# Designing a minibinder for 3-deoxy-8-phosphooctulonate synthase

How do you cover a surface that is both oily and charged? This site on a Bacteroidota 3-deoxy-8-phosphooctulonate synthase consists mostly of loops, mixing aromatic rings with arginines and glutamines. Any polar group a binder buries here gives up water and needs a partner in return.

Target sequence: MELNGFFLISGPCVIESEKLCMEIAERLCSLTAKYDLPLIFKSSYRKENRTRVDSFTGIGDRNGLEILQTIKQYYGIRVTTDVHTPNEALMAAEYGIDIIQIPAFLCRQTSLLKAAAQTGKMVNVKKGQFLAPDQMRFVVEKLLQFGATKDKIILTERGTQFGYSDLIFDVRSIPKMKKLGVPVVLDITHSLQIPNQERGIAGGEPELIGSMAAAGVACGVDGIFVETHPRPQEALSDGSNMLNLSKMEDLIRTIIALRQTYISIHKETNISFK

Starting 72-residue binder: DDELLEEFIDEFEIDVDEISVLDFIEQAFVFLGFDEDDGDDQRKFMKVIEKFGDLEFDFDIEEVFSEILALR

Backbone model:
Amino acid sequence: MELNGFFLISGPCVIESEKLCMEIAERLCSLTAKYDLPLIFKSSYRKENRTRVDSFTGIGDRNGLEILQTIKQYYGIRVTTDVHTPNEALMAAEYGIDIIQIPAFLCRQTSLLKAAAQTGKMVNVKKGQFLAPDQMRFVVEKLLQFGATKDKIILTERGTQFGYSDLIFDVRSIPKMKKLGVPVVLDITHSLQIPNQERGIAGGEPELIGSMAAAGVACGVDGIFVETHPRPQEALSDGSNMLNLSKMEDLIRTIIALRQTYISIHKETNISFK
Amino acid sequence: DDELLEEFIDEFEIDVDEISVLDFIEQAFVFLGFDEDDGDDQRKFMKVIEKFGDLEFDFDIEEVFSEILALR
């Protein structure tokens, strides 16, 4: 099956427990092996409400990173997590994180980009919702200046701010960022996350996820980022936006078929609009 | 909250004499636990940028931090 370097980044939004992460990782590894699709396992080890003392007592930063390390070692897959400070980037690298994800809010922050680059790990930078795609060239330039190489940089599109409360997928971002010479990923879950309701109703997500994936693959993304959970309604974070794990096989079949069509079109038609 | 502001400055290694207001806001939102994946938090982020973003380097650190904290 020819995919030309196409890959999947997937996992639960946050690490809730080792048991749950292992359940998700087992299913994802089984599915991606079945379809010969490279997998990177993603989960955040840090909760969003850092100042609420009584809401997070079950898992700390070190415990979360250890779970990711266990998944890496047990399944022989690469793992990724987001970091927020230079010290977090260094700690994540120490725990064997393969790909350091830079949050969209922090995509411009020079000290964080420097620390991530200097770990020698791959760096995946989520484009800020408030940035034009062309502005990501400055992010790539900073990473290169700090010692990263282009084969260690991933850019992820995760939706462009439209109004104050909505995101759209600017399809132009894919070819524009690919011109920077690095892999480009589309985050199909966070790009959809702002309906009129704060967390959306799960009933609309499966249909919109397919359309988003199709648009991204048609534009030539190198990978798909999708958060997933076996029981999204029970998730501790962002449940209404995550793909139900029971739908993951259908998504994988869909993106693979579309990717094969994309590759076929480029080989057979010799179409160039340049 | 002076203690929380000092914690932010220390954890994010903020150079209060050199930081731009945009860089301050971006890091403060993350420190205070706002979720870049939450539509209401994105709305709050854009409103703070609209209010303070043009100040560049001429801003009151305590005022901007307190405004963001009040949105939590």

All structures and binding effects here are computed, and confirming them would take experiments. Each mutant carries substitutions in the binder and is compared with the template, the best design so far.

## Helix contacts with the target's Gln109 and Phe105

Would Q27A/L55Q be preferred over the starting template? Binder Gln27 hydrogen-bonds to the target's Gln109, while Leu55 has no stable contact.

Prediction: yes, it binds better and becomes the template. Ala27 only grazes the target's Leu106 and Gln109, and Gln55 stays out of contact. Hydrogen bonds to Gln109 disappear, but binder Phe12 reaches the target's Leu106 and Ser111. A smaller residue 27 may let the binder settle closer, although neither substitution is tested alone.

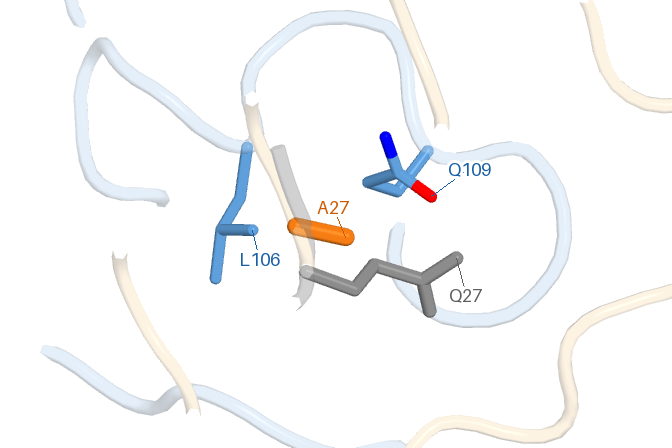
Q27A beside the target's Leu106 and Gln109, with the old side chain gray, the new one orange and target residues blue. Here and below, any dashes link polar atoms that lie close in one sampled model; the text counts only contacts that most of the models share.

Which way does affinity move with E11Q/F45W? Binder Glu11 brushes the target's Thr85 and Pro86, and Phe45 lies against its Phe105 and Phe130.

Prediction: essentially nowhere, so the template stays. Both new residues keep the same neighbors, suggesting that the larger ring fits but adds little.

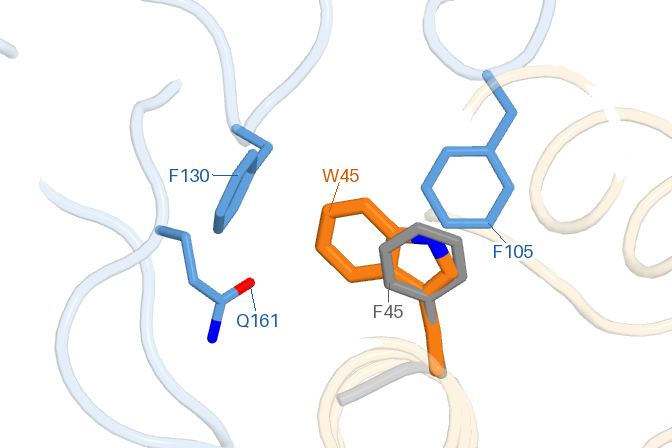
F45W with the target's Phe105, Phe130 and Gln161.

## The binder's loops and their neighbors

Would you keep I9L/E13N or drop it? Binder Ile9 makes no lasting contact, while Glu13 rests on the target's Pro86.

Prediction: drop it, as binding suffers badly. Leu9 remains out of contact, and Asn13 leaves Pro86, just skimming the target's Ser111. Asparagine may be too short, though I9L could also disturb the binder's own packing.

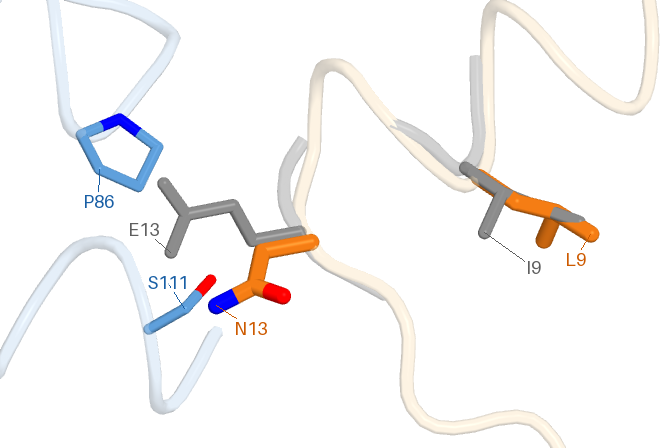
I9L/E13N with the target's Pro86 and Ser111.

Would E36Y be preferred over the template? Binder Glu36 hydrogen-bonds to the backbone of the target's Ala104 and Phe105, and its own backbone bonds to the target's Gln129.

Prediction: no, the template binds better. Tyr36 touches Phe105 but loses those hydrogen bonds. A bulky ring is probably a poor replacement for a carboxylate that can accept bonds from backbone NH groups.

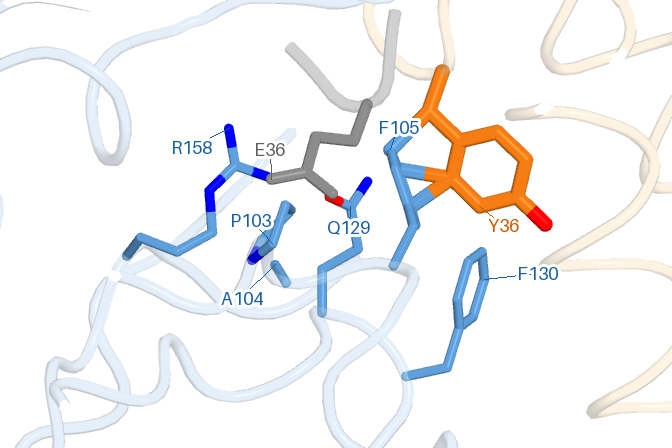
E36Y with the target's Ala104, Phe105 and Gln129.

In which direction does E13Q take affinity? This is again the binder glutamate resting on the target's Pro86.

Prediction: it stays put, and so does the template. Gln13 keeps Pro86 and makes a backbone hydrogen bond to the target's Ser111. The charge appears dispensable when side-chain length is preserved.

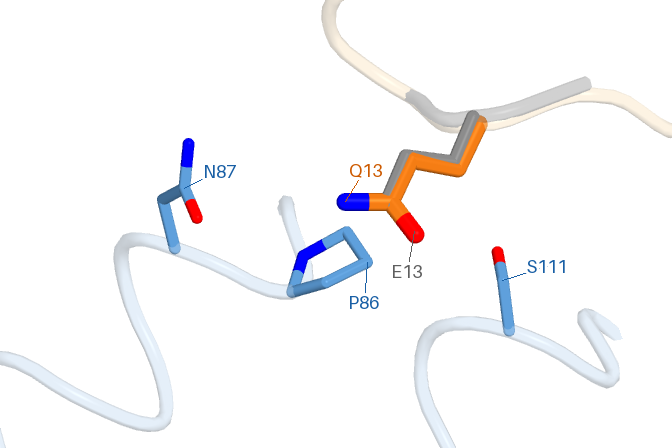
E13Q with the target's Pro86, Asn87 and Ser111.

Is E13N/A27Q one to keep? Binder Glu13 contacts the target's Pro86, and Ala27 lightly touches its Leu106 and Gln109.

Prediction: drop it, because binding is much weaker. Asn13 has no stable contact. Gln27 restores the hydrogen bond to Gln109, but binder Phe12 loses the target's Leu106 and Ser111. Either substitution could be responsible, and recovering hydrogen bonds evidently guarantees nothing.

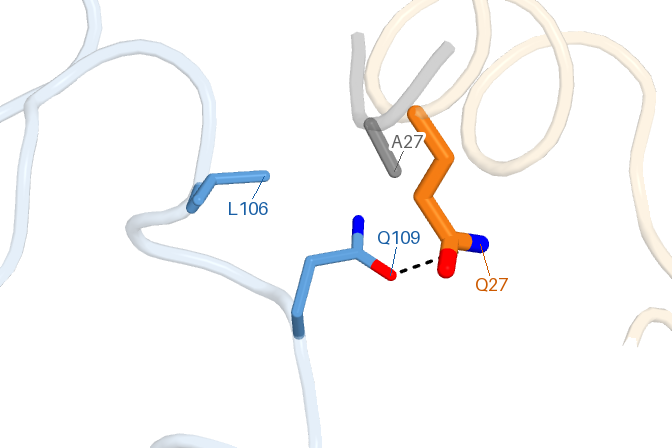
A27Q with the target's Leu106 and Gln109.

Would G33K/D37W engage the target better than the template? Binder Gly33 skims target residues 48–50. Asp37 forms a salt bridge with the target's Arg158 and a hydrogen bond with His190, but sits near its like-charged Asp238.

Prediction: no, neither binds better, and the template stays. Lys33 meets the target's Asn49 and Arg50, while Trp37 leans on Arg158 and His190. New packing and reduced repulsion may offset the lost polar contacts, which include binder Glu36's bonds to the target backbone.

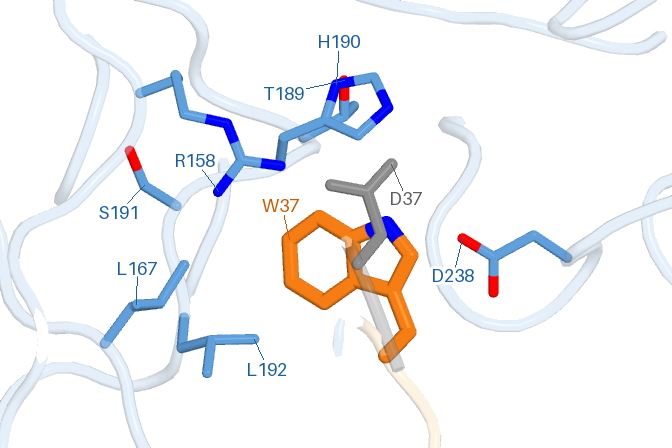
D37W with the target's Arg158, His190 and Asp238.

Where does affinity go with G33S/E36W? Binder Gly33 sits lightly against target residues 48–50, and Glu36 holds the backbone of the target's Ala104 and Phe105.

Prediction: sharply downward, so the mutant is discarded. No reliable binding arrangement emerges, leaving no contacts to interpret. A second aromatic failing at 36 fits a need for glutamate, but Ser33 may contribute.

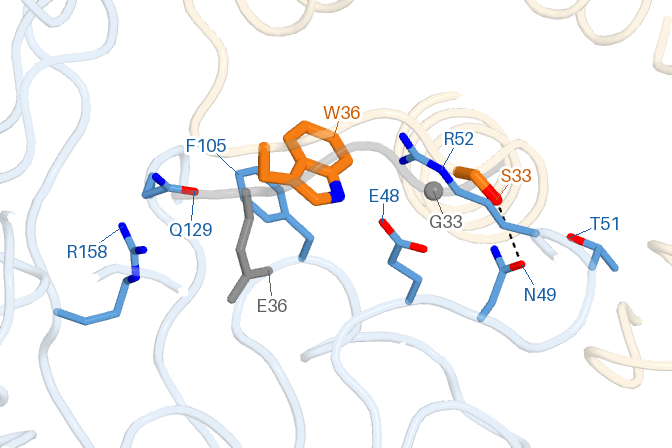
G33S/E36W with the target's Glu48, Asn49, Phe105 and Gln129.

## The binder's third and first helices

Would you keep Q42I or drop it? Binder Gln42 lies against the target's Leu167.

Prediction: keep it, since binding improves, making this the new template. Ile42 contacts the target's Phe105 instead. A branched hydrocarbon probably covers that ring without the cost of burying a polar amide, and this time a single substitution earns the credit.

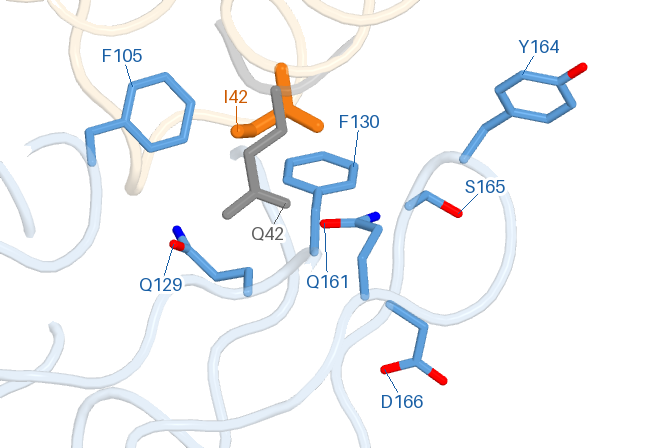
Q42I with the target's Phe105, Gln129, Phe130 and Gln161.

Would E11Q alone be preferred over this template? Binder Glu11 has glancing contacts with the target's Thr51, Arg52, Thr85 and Pro86.

Prediction: no, the two bind about equally, and the template stands. Gln11 still brushes Thr85 and Pro86. This position seems too peripheral for its charge to matter.

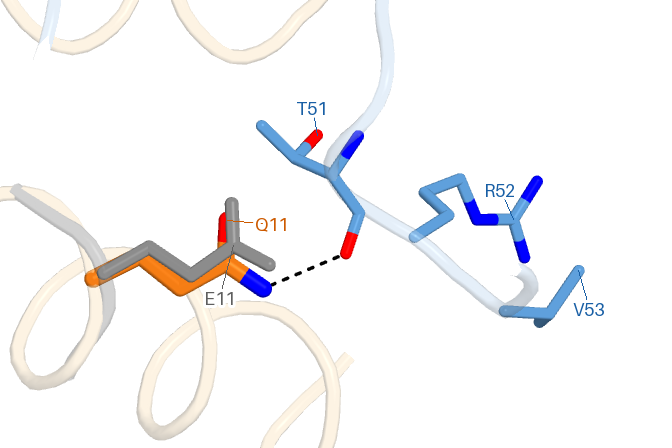
E11Q with the target's Thr51, Arg52 and Val53.

Which way does E7P/G33V move affinity? Binder Glu7 grazes the target's Arg52 and Val53, while Gly33 now has no consistent contact.

Prediction: steeply downward, so the template stays. Neither new residue holds a contact, the binder shifts, and its Glu36 loses the target's Phe105. Proline may disrupt the first helix, or branched valine may strain the loop.

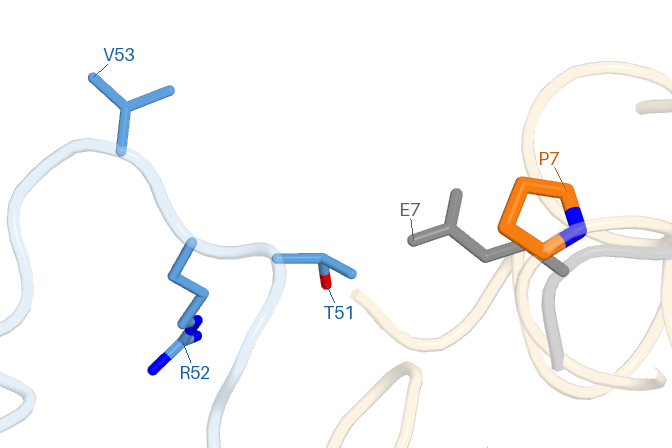
E7P with the target's Thr51, Arg52 and Val53.

Should D10E/E13Q be kept? Binder Asp10 has no stable target contact. Glu13 touches the target's Pro86 and bonds to its Ser111 through the backbone.

Prediction: either way, binding doesn't shift, and the template is retained. Glu10 finds no partner and Gln13 preserves both contacts, again suggesting that reach matters more than charge at 13.

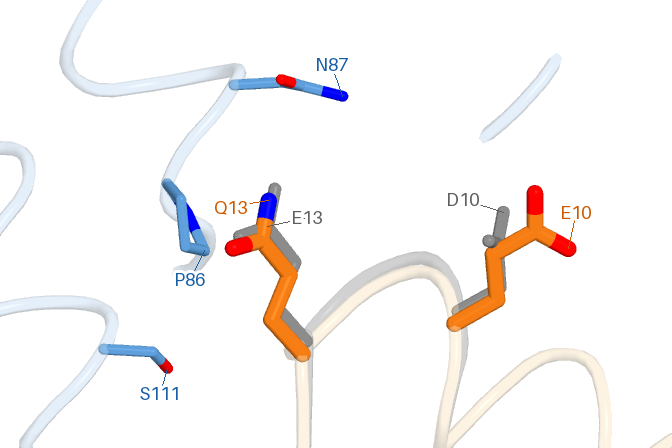
D10E/E13Q with the target's Pro86, Asn87 and Ser111.

## Around the target's Phe105, Arg108 and Gln109

Would F45L/I49E be preferred over the template? Binder Phe45 sits against the target's Phe105 and Phe130, while Ile49 makes no lasting contact.

Prediction: yes, it binds better and takes over as the template. Leu45 keeps both rings, and Glu49 forms a salt bridge with the target's Arg108. Binder Ile42 also reaches the target's Gln129 and Gln161. Both the charge pair and a snugger fit could help, but their shares cannot be separated.

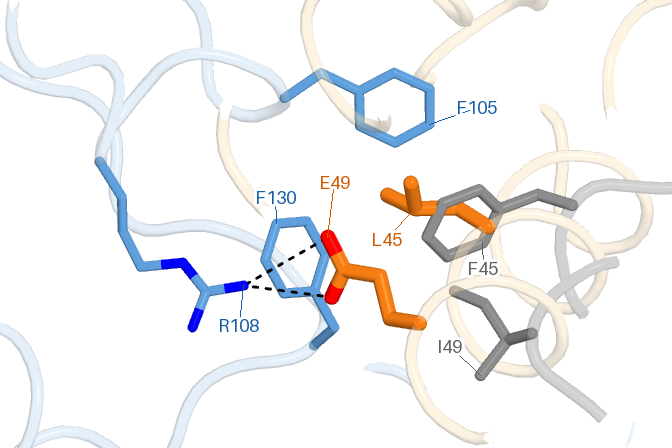
F45L/I49E with the target's Phe105, Arg108 and Phe130.

What does A27M do to affinity? Binder Ala27 makes only faint contact with the target's Leu106 and Gln109.

Prediction: it falls sharply, and the template stays. Met27 presses against Gln109, and binder Glu11 ends up near the target's like-charged Glu88. Together with the glutamine results, this suggests that a long side chain at 27 changes how the binder sits, despite adding contact.

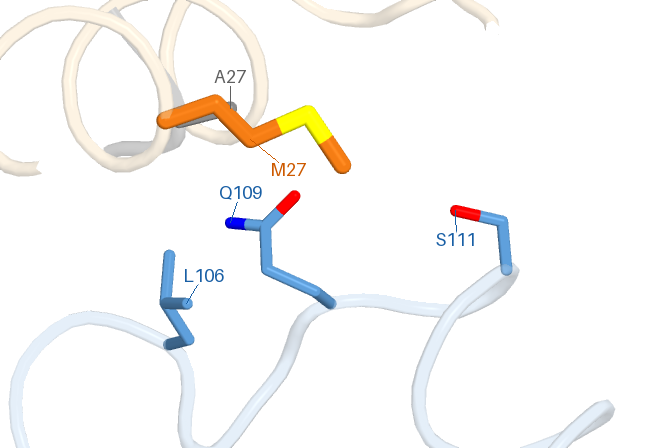
A27M with the target's Leu106, Gln109 and Ser111.

Would you keep E26W/F29W or drop it? Binder Glu26 forms a salt bridge with the target's Arg108, and Phe29 rests on its Phe105.

Prediction: drop it, as binding suffers heavily. Both tryptophans contact Phe105, and Trp26 also reaches the target's Phe130. The salt bridge disappears, however, and binder Ile42 loses the target's Gln129 and Gln161. Lost charge pairing and crowding are both plausible causes.

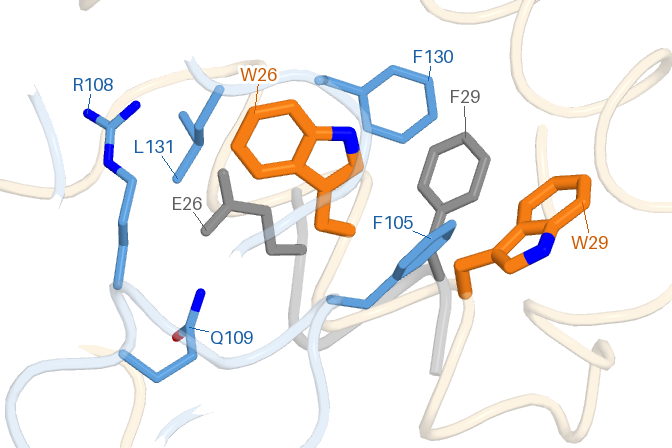
E26W/F29W with the target's Phe105, Arg108 and Phe130.

## What this target wants

The best design carries Q27A/Q42I/F45L/I49E/L55Q. It has a confidently modelled interface and is predicted to bind far better than the start.

Final binder: DDELLEEFIDEFEIDVDEISVLDFIEAAFVFLGFDEDDGDDIRKLMKVEEKFGDQEFDFDIEEVFSEILALR

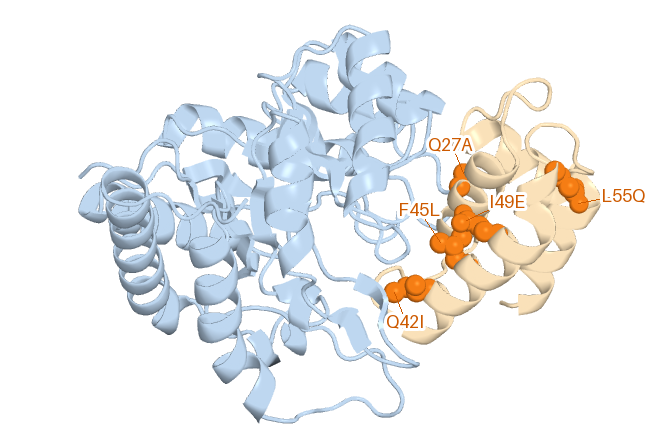
The final complex, with the target pale blue, the binder pale orange and side chains that differ from the start as orange spheres.

The predictions favor moderately sized hydrophobic side chains around the target's Phe105 and Phe130, supplied by binder Phe29, Val30, Ile42, Leu45 and Met46. Beside that patch, they favor binder Glu26 and Glu49 paired with the target's Arg108, and binder Glu36 bonded to the backbone of its Ala104 and Phe105. Binder Asp37 pairs with the target's Arg158 but appears replaceable.

On the binder, they also favor small alanine at 27 and glutamate or glutamine at 13. They argue against long side chains at 27 and aromatics at 36. With less certainty, because these were tried only in pairs, they also discourage asparagine at 13, tryptophans at 26 and 29, and proline at 7 with valine at 33.